The site on endopeptidase La, an ATP-dependent protease from Actinomycetes, posed a mixed chemical problem. Its helices and strands placed aspartates and glutamates right beside leucines, prolines and other nonpolar residues, so a binder had to cover greasy surface without stranding charged groups away from water.

The target, possibly a single domain of the enzyme, was: MHIHFPAGAVPKDGPSAGVTMTTALASLLSGRQVRTDVAMTGEVSLTGRVLPIGGVKQKLLAAHRAGITTVVIPKRNEPDLDDVPAEILEKLEIHPVTDVRQVLEIALSSADVPVTAAA

The starting antibody Fv was: VH: QVQLQQWGAGLLKPSETLSLTCAVYGGSIRRRSWSWIRQPPGKGLEWIGEIDPFGETYYNPSLKSRVTMSVDTSKNQFSLKVSSVTAADTAVYFCARHLSSRGAMDVWGKGTTVTVSS VL: QSVLTQPPSASGTPGQRVSISCSGSSSNIRDSRVWWYQQLPGTAPKLLIFRNKKRPSGVPDRFSGSKSGTSASLAISGLRSEDEADYYCAAYDDSDKAIVFGTGTKVTVL

The two are predicted to dock like this:
Amino acid sequence: MHIHFPAGAVPKDGPSAGVTMTTALASLLSGRQVRTDVAMTGEVSLTGRVLPIGGVKQKLLAAHRAGITTVVIPKRNEPDLDDVPAEILEKLEIHPVTDVRQVLEIALSSADVPVTAAA
Amino acid sequence: QVQLQQWGAGLLKPSETLSLTCAVYGGSIRRRSWSWIRQPPGKGLEWIGEIDPFGETYYNPSLKSRVTMSVDTSKNQFSLKVSSVTAADTAVYFCARHLSSRGAMDVWGKGTTVTVSS
Amino acid sequence: QSVLTQPPSASGTPGQRVSISCSGSSSNIRDSRVWWYQQLPGTAPKLLIFRNKKRPSGVPDRFSGSKSGTSASLAISGLRSEDEADYYCAAYDDSDKAIVFGTGTKVTVL
Repeated sequence: MHIHFPAGAVPKDGPSAGVTMTTALASLLSGRQVRTDVAMTGEVSLTGRVLPIGGVKQKLLAAHRAGITTVVIPKRNEPDLDDVPAEILEKLEIHPVTDVRQVLEIALSSADVPVTAAA
Repeated sequence: QVQLQQWGAGLLKPSETLSLTCAVYGGSIRRRSWSWIRQPPGKGLEWIGEIDPFGETYYNPSLKSRVTMSVDTSKNQFSLKVSSVTAADTAVYFCARHLSSRGAMDVWGKGTTVTVSS
Repeated sequence: QSVLTQPPSASGTPGQRVSISCSGSSSNIRDSRVWWYQQLPGTAPKLLIFRNKKRPSGVPDRFSGSKSGTSASLAISGLRSEDEADYYCAAYDDSDKAIVFGTGTKVTVL
């Protein structure tokens, strides 16, 4: 009997979830609330790295129009800020991040908030 | 509208530790990067170091062994310490806010003159 | 120990155009973004240009920046007496892992 074990059974490090979904899950598990004044974009790999996405300029302009002042973007999208008007860059607190933990530090409330019981 | 107010001892003897504090008004110290820069009399600007929103510090390699920066979020302040000072550390010291980490600094303190006696 | 080199001085008459060069290397100006400061006597630096050519709010459009290869330039058109100041370029240097400033240029209005 000949048994093959496929070499690709271990997932490669690539996109597995969006930063918004990952943050919502972390909020649920920790009991910390997601801040409503933060916008975020990016994809999270299986190892927790934040991956670049398209359309960063449009997303920053939309966040600004919505009155949001804090934005999290993938570090690898930082060069895309060259296309963003100066007046927008001055008004937004833009956080280029490489790791999902950095997203959570910005997007979740203080750990002092009591853990919410499951309903 | 963000404004920076800085203070610290202005006259030191050699071997003492320089300690400066920068307070942030009209904005939060959190989620931004902050730097210290110095300017010896009649000379150009020298970057000392930066602390990022995650608490990571980055120092000028020429000063790294003697420099410590820290943030006190409860007071909305950040600080600089430079140990083992000499006359070469005589300068005006500025604190500043970054637009982005390792990028342009858009808001500056007014400066603190530090003199190290010979 | 990267250095951004600027001419020590530049001058012009009111209404003229003055340009200030900033020479660096591949590890700073070529591969990074350049910004510029104006420093009036006895004051803190003021940001004039960031991300190579963007002007902050409140900076007149007679200030412009450009970058080519390992060099950058600040131009002041319509020179005014209030432009008499020291000017510094700056960039991040990936080799030194440090922000580096230019040597500075004193602009004199004649």

All structures and effects on binding were predictions from computer-built interfaces, and none was measured. The prefixes H: and L: mark the binder's heavy and light chains, and target residues have no prefix. Numbering runs sequentially along each chain and follows no antibody scheme. Each variant was made from, and compared with, the best design so far, called the incumbent.

## Variant 1

The edits were H:serine 28 to phenylalanine and L:arginine 51 to phenylalanine. H:Ser28 had no lasting contact, while L:Arg51 formed salt bridges with Glu78 and Asp82, hydrogen-bonded to the Glu78 backbone and lay against Leu81. Owing to these edits, the modelled complex weakened, and both were dropped.

L:Phe51 rested on Leu81, Asp82 and Leu89, H:Phe28 reached Val113 and Pro114, and H:Arg32 lost its salt bridge to Glu93. The new packing probably could not repay the lost charge pairing.

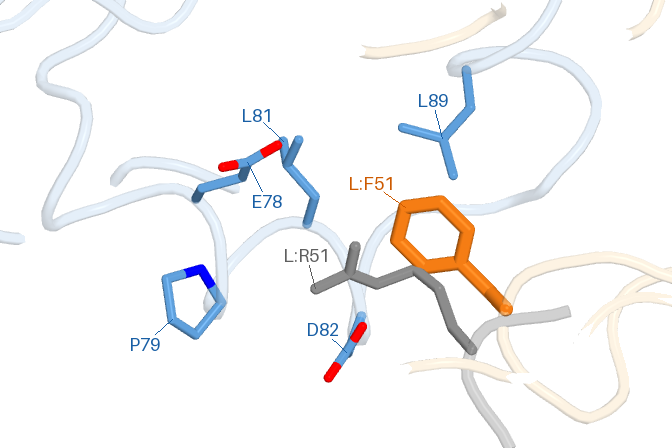
L:arginine 51 to phenylalanine near Glu78, Leu81 and Asp82, with the old side chain gray, the new one orange and target residues blue. In every panel, a dashed line is a polar contact in that particular model; a bond that most other predictions lack is treated as absent in the text.

## Variant 2

This variant combined H:arginine 32 to tyrosine with L:arginine 33 to asparagine. H:Arg32 had paired with Glu93, and L:Arg33 with Asp82 while leaning on Pro79. What the edits did to predicted binding was weaken it greatly.

No reliable binding pose emerged. The likely cause was that two target carboxylates lost their positive partners at once.

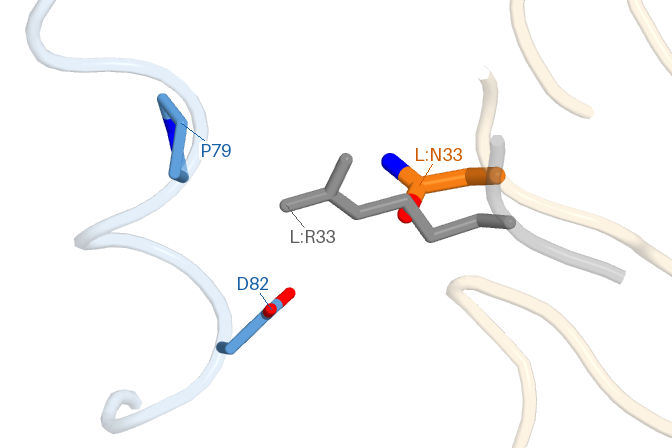
L:arginine 33 to asparagine beside Pro79 and Asp82.

## Variant 3

L:arginine 51 to glutamate came with L:proline 56 to serine. The arginine had bridged Glu78 and Asp82, whereas the proline only grazed Glu90. The pair left the Fv a far weaker binder in the prediction.

It could not be placed on the target with confidence. A glutamate facing two acids would be expected to turn attraction into repulsion.

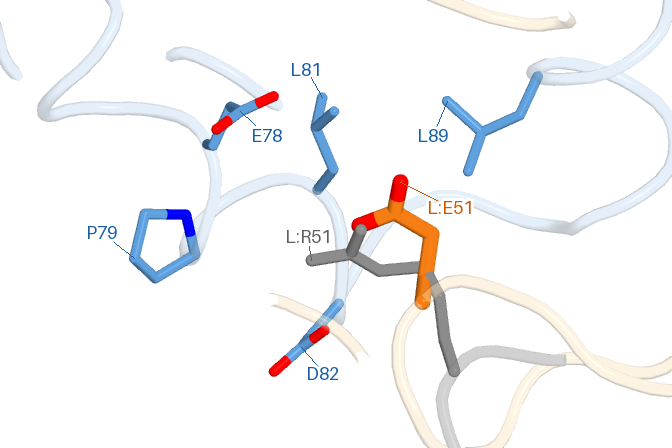
L:arginine 51 to glutamate with Glu78, Leu81 and Asp82.

## Variant 4

The edits were H:leucine 99 to isoleucine and L:arginine 33 to serine. H:Leu99 had brushed Leu89 and Glu90, and L:Arg33 had met Pro79 and Asp82. The verdict on this variant was that it was predicted to bind much worse.

Its pose was uncertain. Serine, short and neutral, could not replace the salt bridge, which plausibly mattered more than reshaping a marginal leucine.

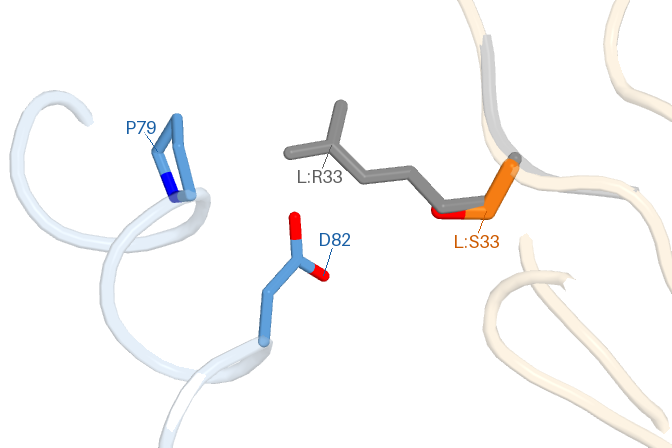
L:arginine 33 to serine near Pro79 and Asp82, overlaid on the incumbent's pose.

## Variant 5

Two neighbours changed, H:proline 53 to histidine and H:phenylalanine 54 to lysine. The proline had sat on His95, and the phenylalanine across Gln102, Glu105 and Ile106. Owing to the two edits, the predicted complex weakened sharply.

No dependable arrangement was found. Lysine might in principle have paired with Glu105, but this patch seemed to need nonpolar cover more than another charge.

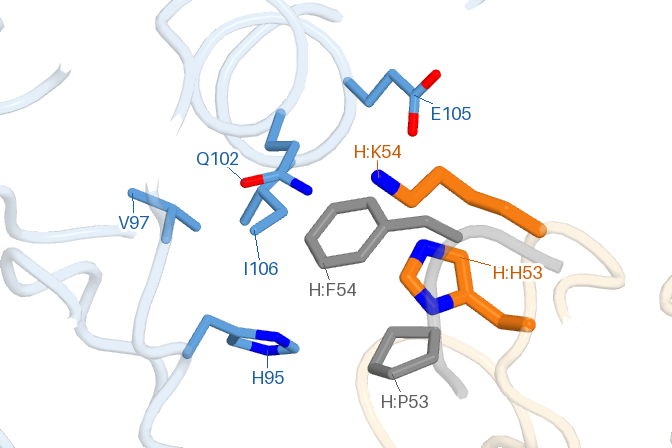
H:proline 53 to histidine and H:phenylalanine 54 to lysine, laid onto the incumbent's pose by His95, Gln102, Glu105 and Ile106.

## Variant 6

H:arginine 102 to lysine accompanied L:arginine 33 to tyrosine. H:Arg102 had stood near the like-charged Lys75, while L:Arg33 had engaged Pro79 and Asp82. What this did to computed binding was cut it severely.

The Fv had no clear placement. Lysine kept the positive charge at H:102, so suspicion fell on the tyrosine, which could offer Pro79 a ring but Asp82 no countercharge.

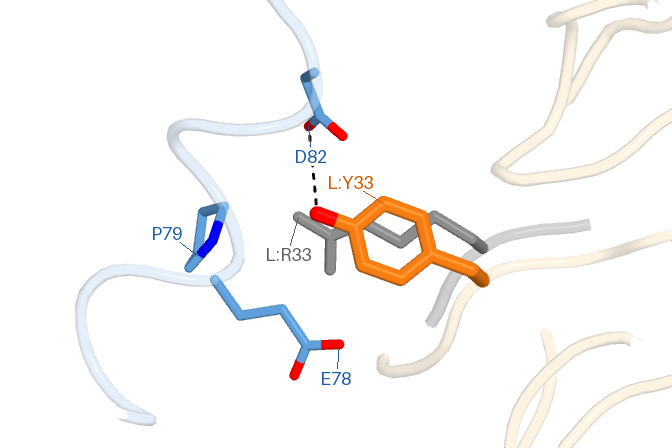
L:arginine 33 to tyrosine beside Glu78, Pro79 and Asp82.

## Variant 7

The edits were H:arginine 31 to tyrosine and H:leucine 99 to alanine. H:Arg31 had lain against His95 and the like-charged Arg35, with a salt bridge to Glu93 and a backbone hydrogen bond to His95. H:Leu99 had skimmed Leu89 and Glu90. The edits left the Fv a much poorer predicted binder.

With no trustworthy pose, the cause stayed open. Losing the salt bridge or loosening the third heavy-chain loop could each have contributed.

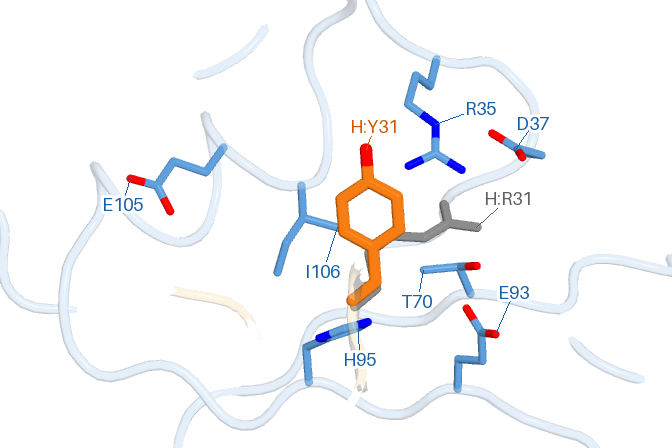
H:arginine 31 to tyrosine near Arg35, Asp37, Glu93 and His95, superposed on the incumbent's pose.

## Variant 8

H:phenylalanine 54 to leucine was paired with L:arginine 51 to serine. The ring had covered Gln102, Glu105 and Ile106, and the arginine had held Glu78, Leu81 and Asp82. For this variant the upshot was far worse predicted binding.

The pose was unresolved. Leucine offered less flat surface and serine no charge, so two separate parts of the interface may have suffered together.

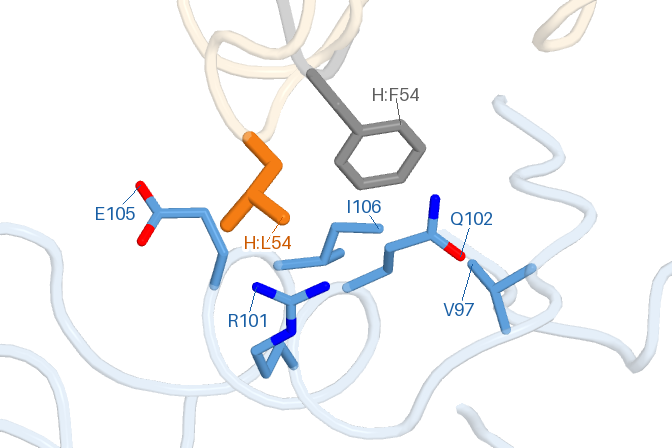
H:phenylalanine 54 to leucine with Gln102, Glu105 and Ile106.

## Variant 9

The edits were H:serine 28 to phenylalanine and L:arginine 30 to glycine. Neither old residue had touched the target consistently. Owing to this pair, the modelled complex strengthened, and the variant became the incumbent.

Neither new residue made a lasting contact. H:Arg31 gained packing on Glu93 and H:Arg32 lost its salt bridge there, but both shifts had also occurred in variant 1. The contacts did not explain the gain.

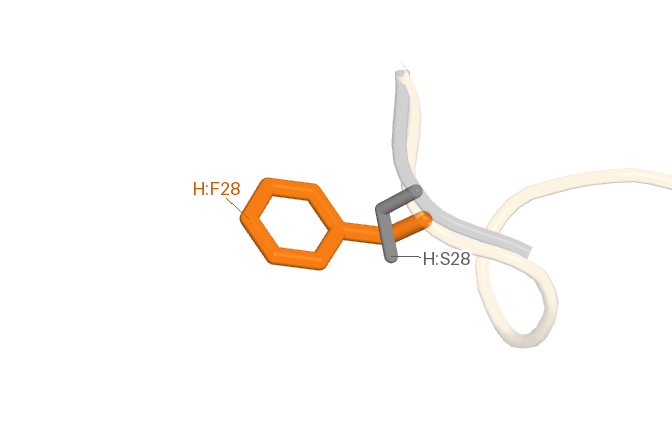
H:serine 28 to phenylalanine, with no target residue near enough to draw.

## Variant 10

H:phenylalanine 54 to asparagine came with L:arginine 51 to phenylalanine. The old residues had contacted the Gln102 to Ile106 helix and the Glu78 to Asp82 stretch, respectively. What the edits did to expected binding was weaken it drastically.

No convincing pose remained. L:Phe51 had still allowed one in variant 1, hinting that a small polar residue at H:54 added damage, though the variants also differed at L:30.

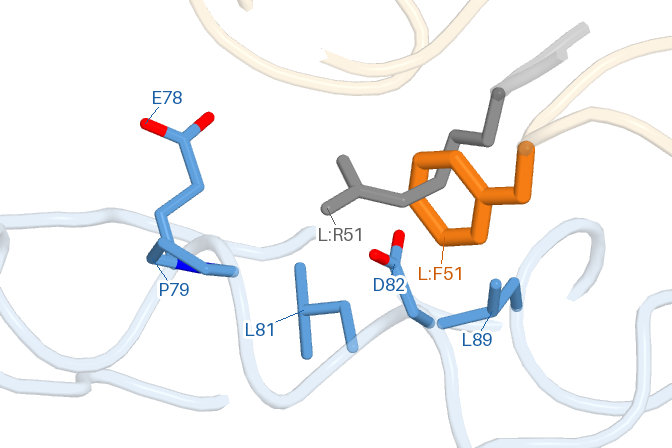
L:arginine 51 to phenylalanine among Glu78, Leu81, Asp82 and Leu89.

## Variant 11

The edits were H:phenylalanine 54 to tyrosine, at the contact with Gln102, Glu105 and Ile106, and L:arginine 51 to tyrosine, at the contact with Glu78, Leu81 and Asp82. They left the Fv, as modelled, a far weaker binder.

Its position was ill defined. Tyrosine preserved the ring at H:54, making the lost arginine the likelier cause, although the added hydroxyl could not be cleared.

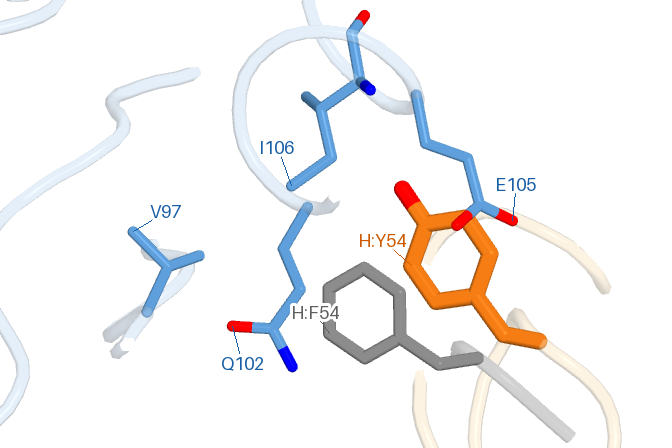
H:phenylalanine 54 to tyrosine near Gln102, Glu105 and Ile106, overlaid on the incumbent's pose.

## Variant 12

This variant combined H:glycine 26 to leucine with H:proline 53 to valine. The glycine had no regular partner, and the proline had rested on His95. The verdict here was better predicted binding, and both edits passed into the incumbent.

H:Val53 kept the His95 contact, H:Leu26 found no steady partner, and H:Arg31 lost its backbone hydrogen bond to His95. Replacing glycine and proline alters backbone freedom, so loop shape may have helped, but the contacts gave no clear reason.

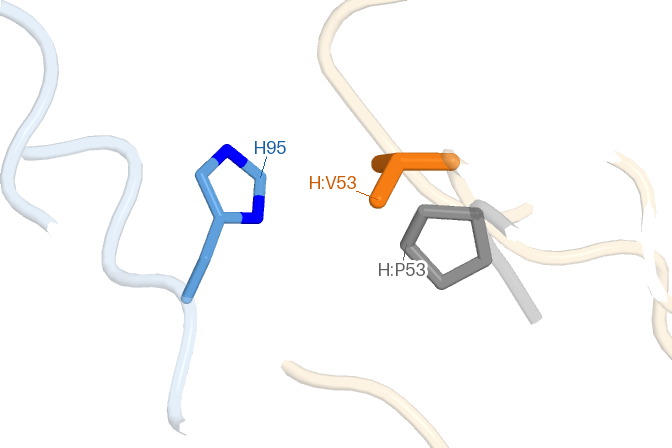
H:proline 53 to valine beside His95.

## Variant 13

The edits were L:arginine 33 to histidine and L:proline 56 to asparagine. In this incumbent L:Arg33 bridged both Glu78 and Asp82, while L:Pro56 scarcely reached Glu90. Owing to these edits, the computed complex weakened greatly.

No pose could be trusted. Histidine, shorter and mostly neutral, probably shared the shortcoming of asparagine, serine and tyrosine here: no full positive charge for the acids.

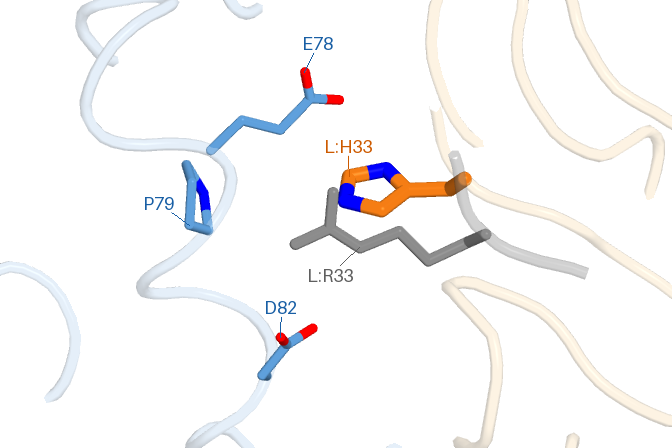
L:arginine 33 to histidine with Glu78, Pro79 and Asp82.

## Variant 14

H:arginine 31 to isoleucine accompanied H:isoleucine 51 to valine. H:Arg31, still close to Arg35, now paired with Asp37 and lay on Glu93, while H:Ile51 had no persistent contact. What the edits did to predicted binding was reduce it steeply.

The pose shifted. H:Ile31 touched Glu93 and made a backbone hydrogen bond to His95, and H:Val51 gained no partner. As with tyrosine earlier, relieving repulsion from Arg35 apparently did not make up for a lost salt bridge.

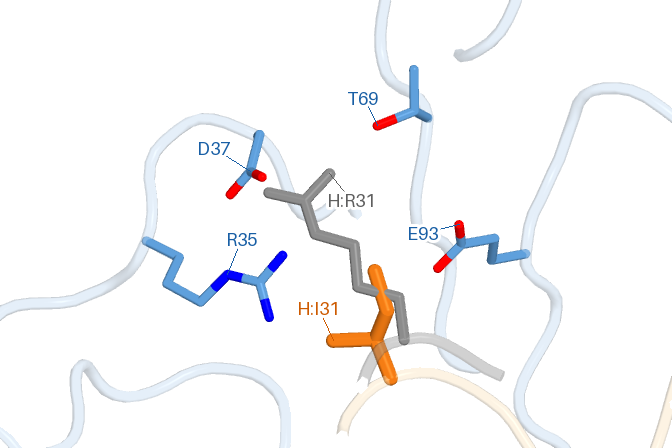
H:arginine 31 to isoleucine near Arg35, Asp37 and Glu93.

## Variant 15

The edits were H:valine 53 to leucine and H:glycine 55 to serine. The valine had touched His95, and the glycine nothing consistently. They left the Fv a weaker predicted binder, so the incumbent stood.

H:Leu53 reached Ile106 as well as His95, while H:Ser55 made no stable contact. Despite its wider reach, leucine may have crowded the site, or serine may have strained a turn suited to glycine.

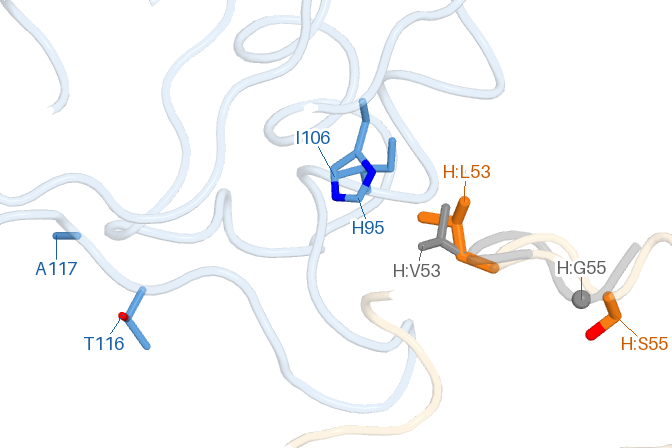
H:valine 53 to leucine and H:glycine 55 to serine with His95 and Ile106.

## Variant 16

H:isoleucine 29 to valine came with H:serine 100 to leucine. Neither old residue had a lasting hold on the target. The upshot for this variant was better predicted binding, and it became the incumbent.

H:Leu100 settled against Glu78, Leu81 and Pro96, whereas H:Val29 had no steady contact. L:Arg51 lost its salt bridge to Glu78 but kept the one to Asp82. Newly buried nonpolar surface was the likeliest benefit, though neither edit was tested alone.

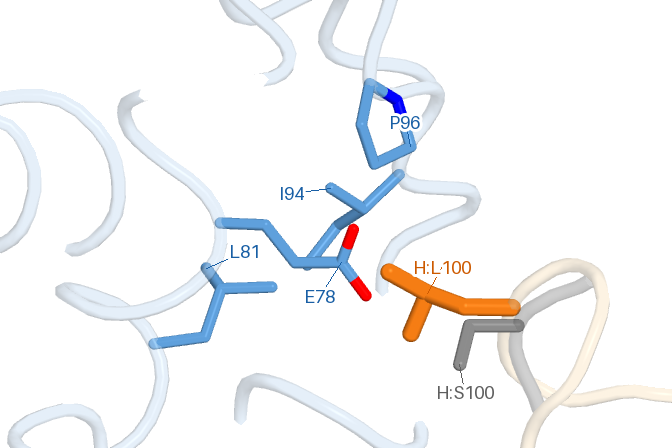
H:serine 100 to leucine among Glu78, Leu81, Ile94 and Pro96.

## The final design

Variant 16 was the best overall, with a confidently modelled interface and far better predicted binding than the start. It carried H:Leu26, H:Phe28, H:Val29, H:Val53, H:Leu100 and L:Gly30.

Its sequence was: VH: QVQLQQWGAGLLKPSETLSLTCAVYLGFVRRRSWSWIRQPPGKGLEWIGEIDVFGETYYNPSLKSRVTMSVDTSKNQFSLKVSSVTAADTAVYFCARHLLSRGAMDVWGKGTTVTVSS VL: QSVLTQPPSASGTPGQRVSISCSGSSSNIGDSRVWWYQQLPGTAPKLLIFRNKKRPSGVPDRFSGSKSGTSASLAISGLRSEDEADYYCAAYDDSDKAIVFGTGTKVTVL

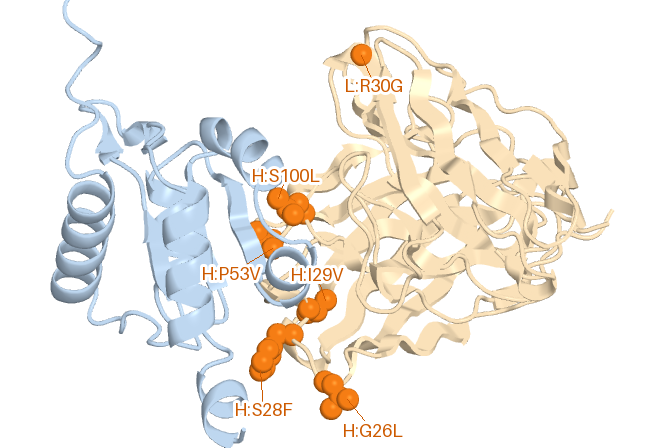
The whole final complex, with the target pale blue, the binder pale orange and side chains that differ from the start as orange spheres.

## What the target wanted

The predictions favored long, positive side chains facing the acids: L:Arg33 and L:Arg51 at Asp82, and H:Arg31 at Asp37 and Glu93. Several unedited residues supported the final interface, with H:Arg30 pairing with Asp112, L:Lys54 bonding to the backbone of Asp82 and Val84, L:Ser57 bonding to Glu90, and L:Phe50 covering Ala86 and Leu89.

For packing, they favored phenylalanine at H:54 against Gln102, Glu105 and Ile106, a compact nonpolar residue such as valine at H:53 against His95, and leucine at H:100 against Leu81 and Pro96. Because edits always came in pairs, each preference was an inference. The changes to avoid, by these predictions, were neutral or acidic replacements for L:Arg51, neutral ones for L:Arg33 or H:Arg31, anything bulkier than valine at H:53, and loss of H:Phe54.